Client: What surface does this nanobody cover on its target, a glutathione peroxidase from Pseudomonadota?

Target: MDLAQRFAGQPVLVVNTASHCGFTNQFKELEAIHQRYKDRGLKVVGFSSDDFDQEAESEAKAAEVCFVNFGVSFDMFATIPVRGAGAHPLFRELARQAEEPRWNFHKYVIDRDGKVVASFPSRTKPDAPDVIRAIEKVL

Starting binder: QVQLVESGGGLVQPGRSLRLSCAASGYNIRYYVMAWYRQAPGKQRELVASILGSFFTFYADSVKGRFTISRDNGKNTVYLQMNSLKPEDTAVYYCNVAGSPYWGQGTQVTVSS

This is the structural model for those sequences.
Amino acid sequence: MDLAQRFAGQPVLVVNTASHCGFTNQFKELEAIHQRYKDRGLKVVGFSSDDFDQEAESEAKAAEVCFVNFGVSFDMFATIPVRGAGAHPLFRELARQAEEPRWNFHKYVIDRDGKVVASFPSRTKPDAPDVIRAIEKVL
Amino acid sequence: QVQLVESGGGLVQPGRSLRLSCAASGYNIRYYVMAWYRQAPGKQRELVASILGSFFTFYADSVKGRFTISRDNGKNTVYLQMNSLKPEDTAVYYCNVAGSPYWGQGTQVTVSS
Repeated sequence: MDLAQRFAGQPVLVVNTASHCGFTNQFKELEAIHQRYKDRGLKVVGFSSDDFDQEAESEAKAAEVCFVNFGVSFDMFATIPVRGAGAHPLFRELARQAEEPRWNFHKYVIDRDGKVVASFPSRTKPDAPDVIRAIEKVL
Repeated sequence: QVQLVESGGGLVQPGRSLRLSCAASGYNIRYYVMAWYRQAPGKQRELVASILGSFFTFYADSVKGRFTISRDNGKNTVYLQMNSLKPEDTAVYYCNVAGSPYWGQGTQVTVSS
């Protein structure tokens, strides 16, 4: 898969997010990253996923209500599979280049050539110095 | 209640075109990764195309260049434009939220002389 073509040669931050509004800190951090870098060409895209939810339909609607009510200005999508054989092709390509998400808030920094130059686990905040350095390197 | 209703299938000759529609209710498709799958008799269901917002589309290699996925958020509807149809495209086509276990009845597409 040619991610550079898919993202029109933009650097991209892809984040597997939580599906609940109770995680407003992370949405705030991601929105701040979006606002900070949008004029320098960074595309921020969030995918809510909760592989441990028992009712995917109800989880998707809760996430949708959250996106509407919180009003993030970057692209955000509800409930896609992000790991395993059933993962969406985007996440299969991210796993091929780096690693599968192991939990919510896995982050991938993708350069203009469609290469994943860094990936970060859940415990690394979106605005952590390492994440910011990776973003700055691909701008 | 969430529903996805596929339509637009039919019997067509090779080389012709069809446009499939997927009307959604209970979802606001703007916030979902939407996809078309197909299942031929005796085969596993396969991803045909998916669309993420206005910036990312995916196509299976077998349909790339011939099929186009699109969406109309105002009508809450996803489309699959199928051009240059081949007998190998014969299948039941399903619309789905990507990764959802929910499947509707689908719409039959048959490409035959």

Consultant: It covers a largely hydrophobic patch around the target's Phe47, Phe77 and Pro89, bordered by charged residues such as Arg6, Lys43 and Glu64. All structures and binding changes here are computed, not measured. Numbering is sequential along each chain rather than by antibody convention.

Client: How does p.Tyr31His stack up against the starting baseline?

Consultant: Behind it in predicted binding. In CDR1, Tyr31 rests against the target's Glu64, Phe67 and Val68, with a backbone hydrogen bond to Ala78. The smaller histidine may cover less, but the mutant cannot be placed reliably.

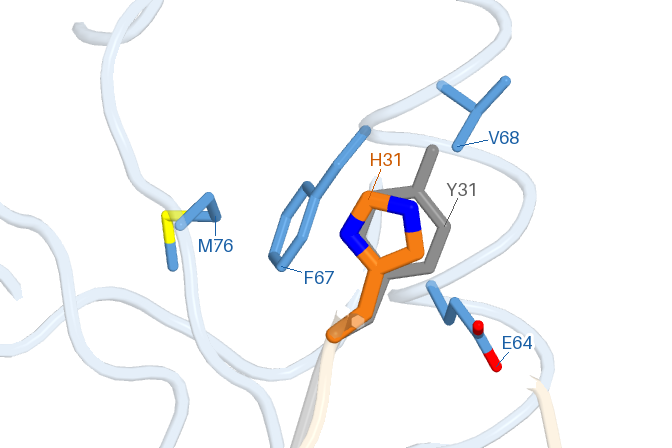
Replacement p.Tyr31His, with the old side chain gray, the new one orange, and target Glu64, Phe67 and Val68 blue. The close-ups each come from a single predicted structure, whose polar contacts are dashed; the discussion ignores those that don't recur across predictions.

Client: Does p.Tyr31His + p.Phe58Tyr weaken the interaction?

Consultant: Yes, it is predicted to, so the baseline stays. In CDR2, Phe58 touches the target's Met1 and Pro89. With no dependable structure for this mutant, the added hydroxyl's role is unclear.

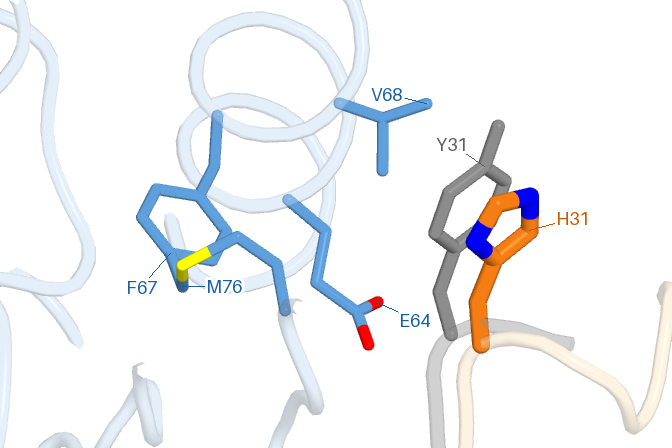
Replacement p.Tyr31His beside target Glu64, Phe67, Val68 and Met76.

Client: I'm worried p.Tyr31His + p.Leu52Val might wreck binding. Should I be?

Consultant: No, it is expected to enhance it, and the pair becomes the baseline. His31 keeps the target's Glu64 and Ala78. Val52 holds the target's Phe47 and Phe77 but releases His88, which binder Val33 and Phe58 now reach. Since His31 alone does worse, the shorter valine appears responsible, perhaps letting its neighbours settle closer.

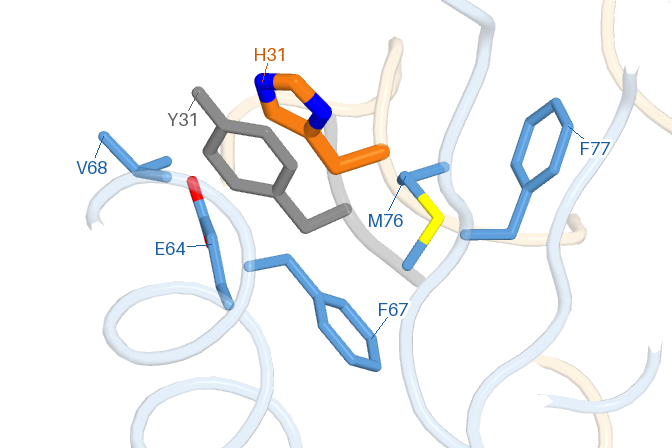
Replacement p.Tyr31His with target Glu64, Phe67 and Phe77.

Client: Is p.Val52Ser + p.Phe58Pro likely to reinforce the interaction?

Consultant: No, the prediction has it severely undermined, with no trustworthy placement. Serine puts a polar group against the target's phenylalanines, while proline removes a ring touching target Met1, Leu3, His88, Pro89 and Leu90. Either could be responsible.

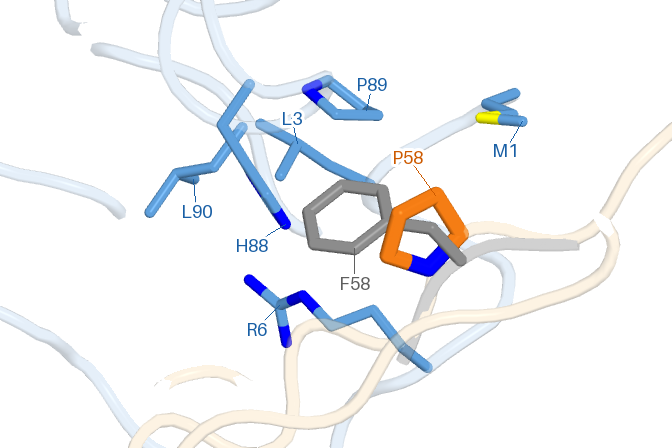
Replacement p.Phe58Pro, overlaid on the earlier pose, with target Met1, His88 and Pro89.

Client: How does p.Thr57Arg compare with the baseline?

Consultant: Roughly level in modelled binding, so it is not kept. Threonine leans on the target's Arg6, whereas arginine only grazes Gln5 and Arg6. The longer side chain apparently finds little to hold.

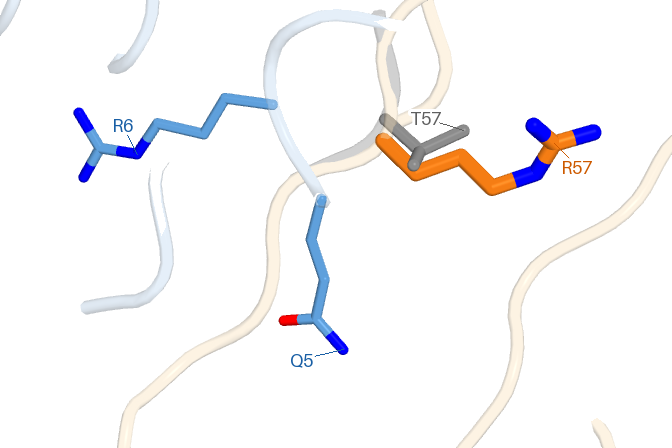
Replacement p.Thr57Arg near target Gln5 and Arg6.

Client: Does p.Phe55Glu weaken the interaction?

Consultant: Yes, predicted binding falls sharply. Phe55 lies against the target's Lys43, Val45, Asp75 and Phe77. The mutant's placement is uncertain, but a carboxylate probably suits this partly greasy surface poorly, despite the lysine.

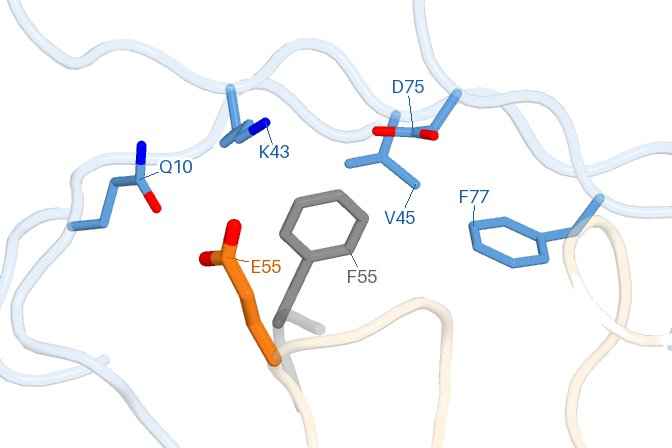
Replacement p.Phe55Glu, overlaid on the earlier pose, with target Lys43, Val45 and Phe77.

Client: Should I worry about p.Phe56Glu?

Consultant: Yes, binding is predicted to worsen greatly, and no reliable arrangement emerges. Phe56 nestles among the target's Leu3, Val12, Val14 and Leu90, where burying a charge is likely costly.

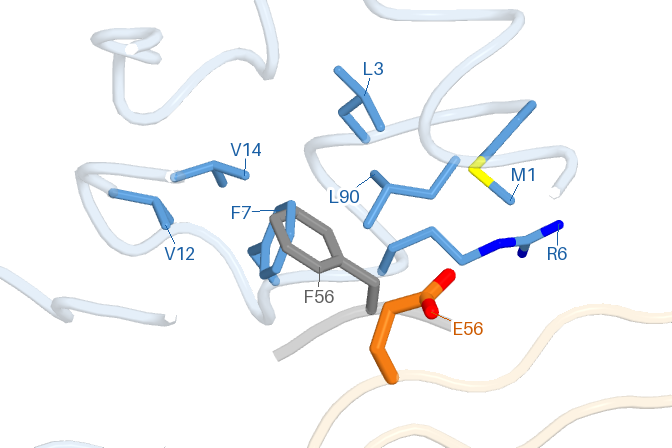
Replacement p.Phe56Glu among target Leu3, Val12, Val14 and Leu90.

Client: Is the interaction likely to be reinforced by p.Phe58Tyr?

Consultant: Yes, strongly in the prediction, making this the baseline. The binder shifts: Tyr58 keeps the target's Pro89 and trades Met1, Leu3, His88 and Leu90 for Arg6. Binder Phe55 leaves target Asp75 and Phe77 for Val12, Val14 and Leu90, and that more hydrophobic seat may explain the gain. Tyr58 belongs to a losing mutant when the binder has Leu52, so context seems to matter.

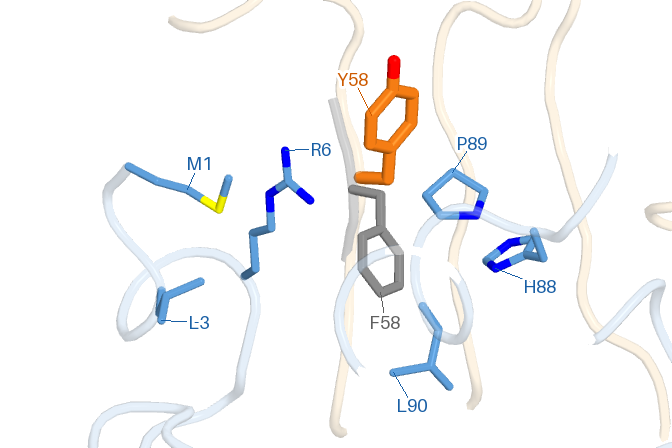
Replacement p.Phe58Tyr with target Arg6, His88 and Pro89.

Client: How does p.Phe55Leu stack up?

Consultant: Far behind in computed binding. Phe55 now contacts the target's Phe7, Val12, Val14, Lys43, Val45, Phe47 and Leu90, and bonds backbone to backbone with Ala8. Leucine reaches only Lys43, Val45 and Phe77, suggesting that hydrophobicity without the ring's size is insufficient.

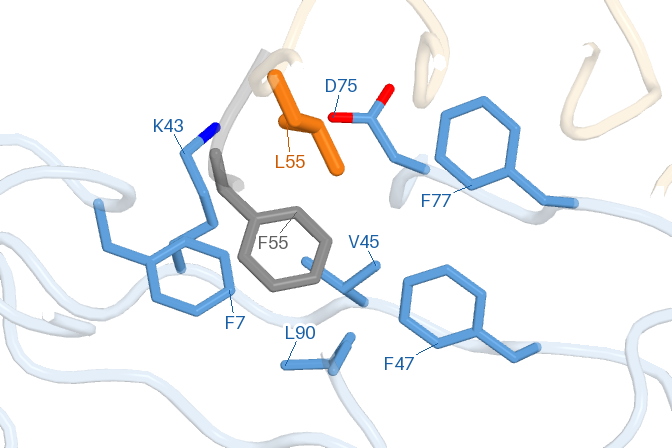
Replacement p.Phe55Leu with target Lys43, Val45, Phe47 and Phe77.

Client: Does p.Phe56Ile loosen the interaction?

Consultant: Yes, markedly, as modelled. In this baseline, Phe56 spans the target's Arg6, Phe7, His88, Pro89 and Leu90. Branched isoleucine probably cannot bridge them as a flat ring does, though its own contacts are unresolved.

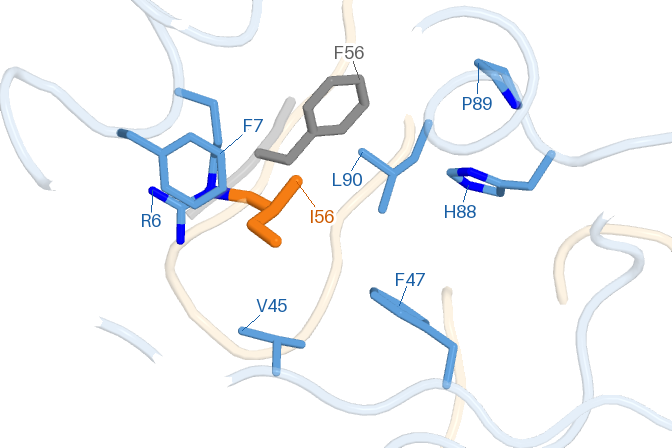
Replacement p.Phe56Ile beside target Arg6, Phe7, His88 and Leu90.

Client: Might p.Phe56Val + p.Thr57Gly wreck binding?

Consultant: Yes, expected binding is much worse, with no convincing fit. Valine removes the ring, while glycine may loosen the backbone through which Thr57 bonds to target Arg6. Their effects cannot be separated here.

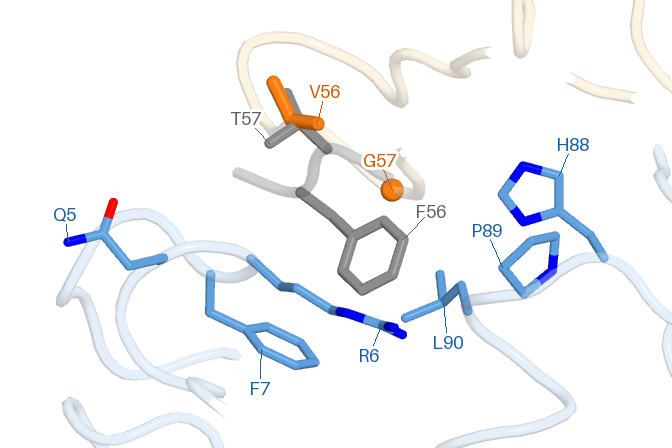
Replacements p.Phe56Val + p.Thr57Gly, overlaid on the earlier pose, with target Arg6, Phe7 and Pro89.

Client: Is p.Tyr102Lys likely to strengthen the interaction?

Consultant: Yes, it is predicted to, and it joins the baseline. Neither residue at this CDR3 position touches the target steadily, so the contacts do not explain the gain.

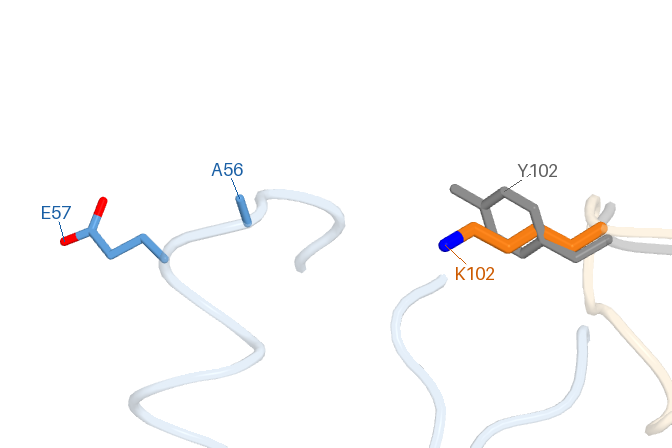
Replacement p.Tyr102Lys with target Ala56 and Glu57.

Client: Where does p.Ser50Asp stand against that baseline?

Consultant: Far behind in predicted binding, without a credible placement. Ser50 hydrogen-bonds to the target's His88. Aspartate is larger and charged, and may not fit where a small hydroxyl does.

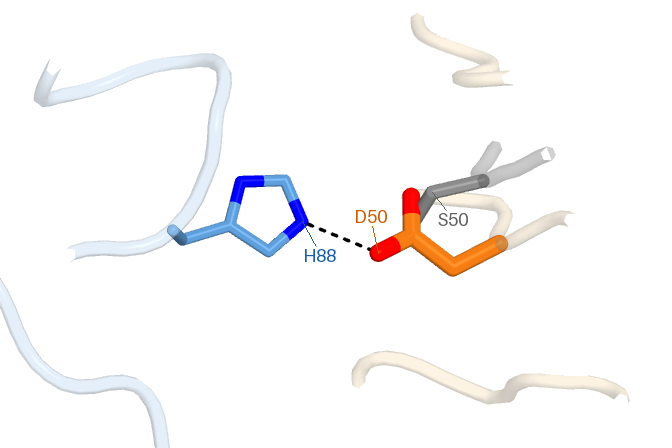
Replacement p.Ser50Asp beside target His88.

Client: Does p.Tyr32Phe + p.Phe56Met weaken the interaction?

Consultant: Yes, the computed loss is large. Either ring at binder position 32 touches target Ala78. Methionine keeps the target's Arg6 and Leu90 and adds Met1, but loses Phe7, His88 and Pro89, while binder Phe55 loses its bond to target Ala8. That points toward methionine without isolating it.

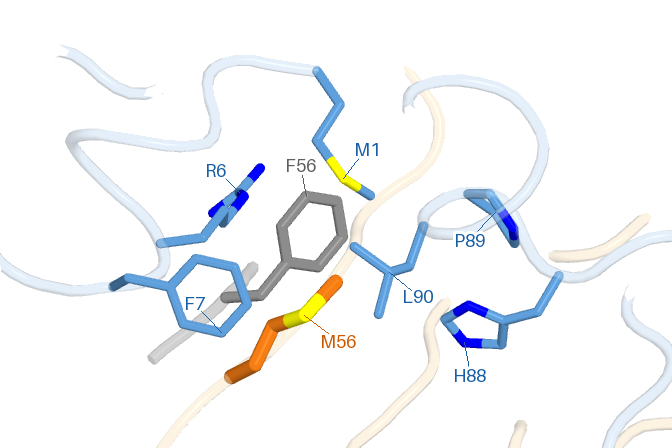
Replacement p.Phe56Met with target Met1, Arg6 and Leu90.

Client: I'm uneasy about p.Phe56Leu. Should I be?

Consultant: Yes, binding is predicted to drop steeply. Leucine retains only the target's Arg6 and Phe7. The binder shifts, and its Phe55 loses target Ala8 and Val12, so the ring at 56 seems to help seat its neighbour too.

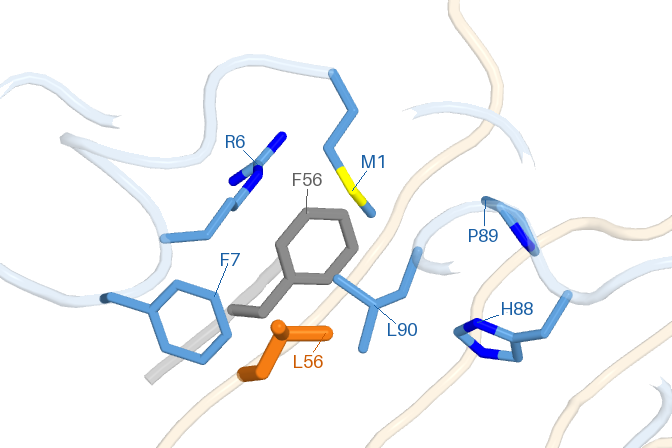
Replacement p.Phe56Leu with target Arg6, Phe7 and His88.

Client: Could p.Gly53Phe reinforce the interaction?

Consultant: No, it is badly undermined in the prediction. Gly53 just brushes the target's Phe77. A bulky ring may crowd the interface or distort the loop, though the mutant's structure is too uncertain to tell.

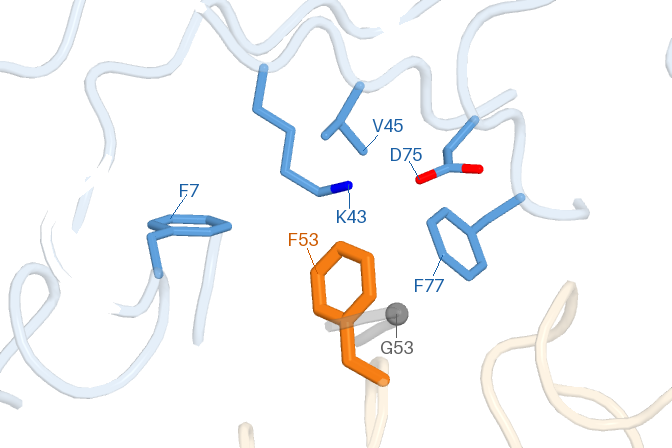
Replacement p.Gly53Phe near target Val45, Asp75 and Phe77.

Client: How does p.Tyr58Asp + p.Gly99Leu measure up?

Consultant: Far behind in modelled binding, with no settled placement. Aspartate removes the ring resting on target Pro89, and leucine adds bulk where Gly99 skims target Pro81. Either could do the damage.

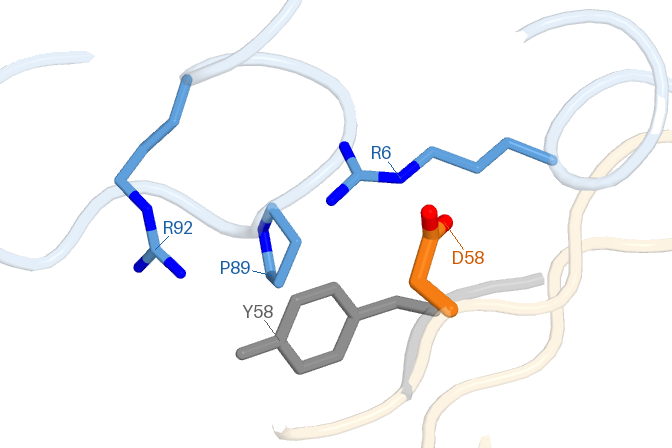
Replacement p.Tyr58Asp, overlaid on the earlier pose, with target Arg6, Pro89 and Arg92.

Client: Which design comes out best?

Consultant: The one carrying p.Tyr31His + p.Leu52Val + p.Phe58Tyr + p.Tyr102Lys. Its predicted binding is far better than the start's, with moderate confidence in the interface.

Its sequence: QVQLVESGGGLVQPGRSLRLSCAASGYNIRHYVMAWYRQAPGKQRELVASIVGSFFTYYADSVKGRFTISRDNGKNTVYLQMNSLKPEDTAVYYCNVAGSPKWGQGTQVTVSS

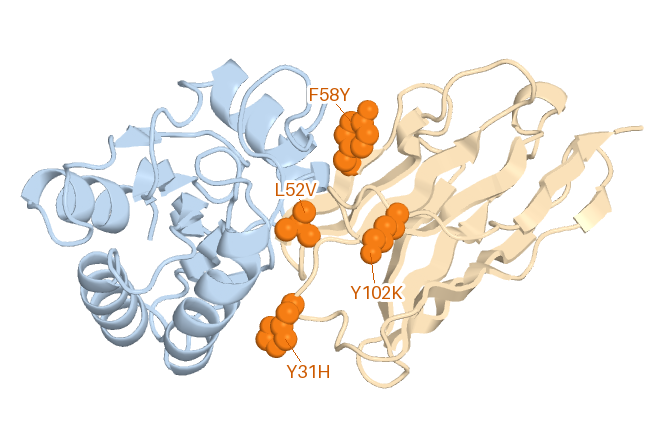
The final complex, with the target pale blue, the binder pale orange and the changed side chains as orange spheres.

Client: So what does this target want from a binder?

Consultant: The predictions favor an aromatic CDR2: Phe55 against the target's Val12, Val45 and Phe47, Phe56 bridging its Phe7 and His88 to Leu90, and Tyr58 on its Pro89. Nearby, they favor compact binder residues, with Val33 and Val52 on the target's phenylalanines, Ser50 bonding to its His88, and glycine at 53. Binder positions 31, 55 and 57 add backbone bonds to target Ala78, Ala8 and Arg6, respectively, and binder Lys102 helps for unclear reasons.

They disfavor acidic side chains at 50, 55 and 56, a bulky ring at 53, and even hydrophobic, nonaromatic substitutes for the rings at 55 and 56.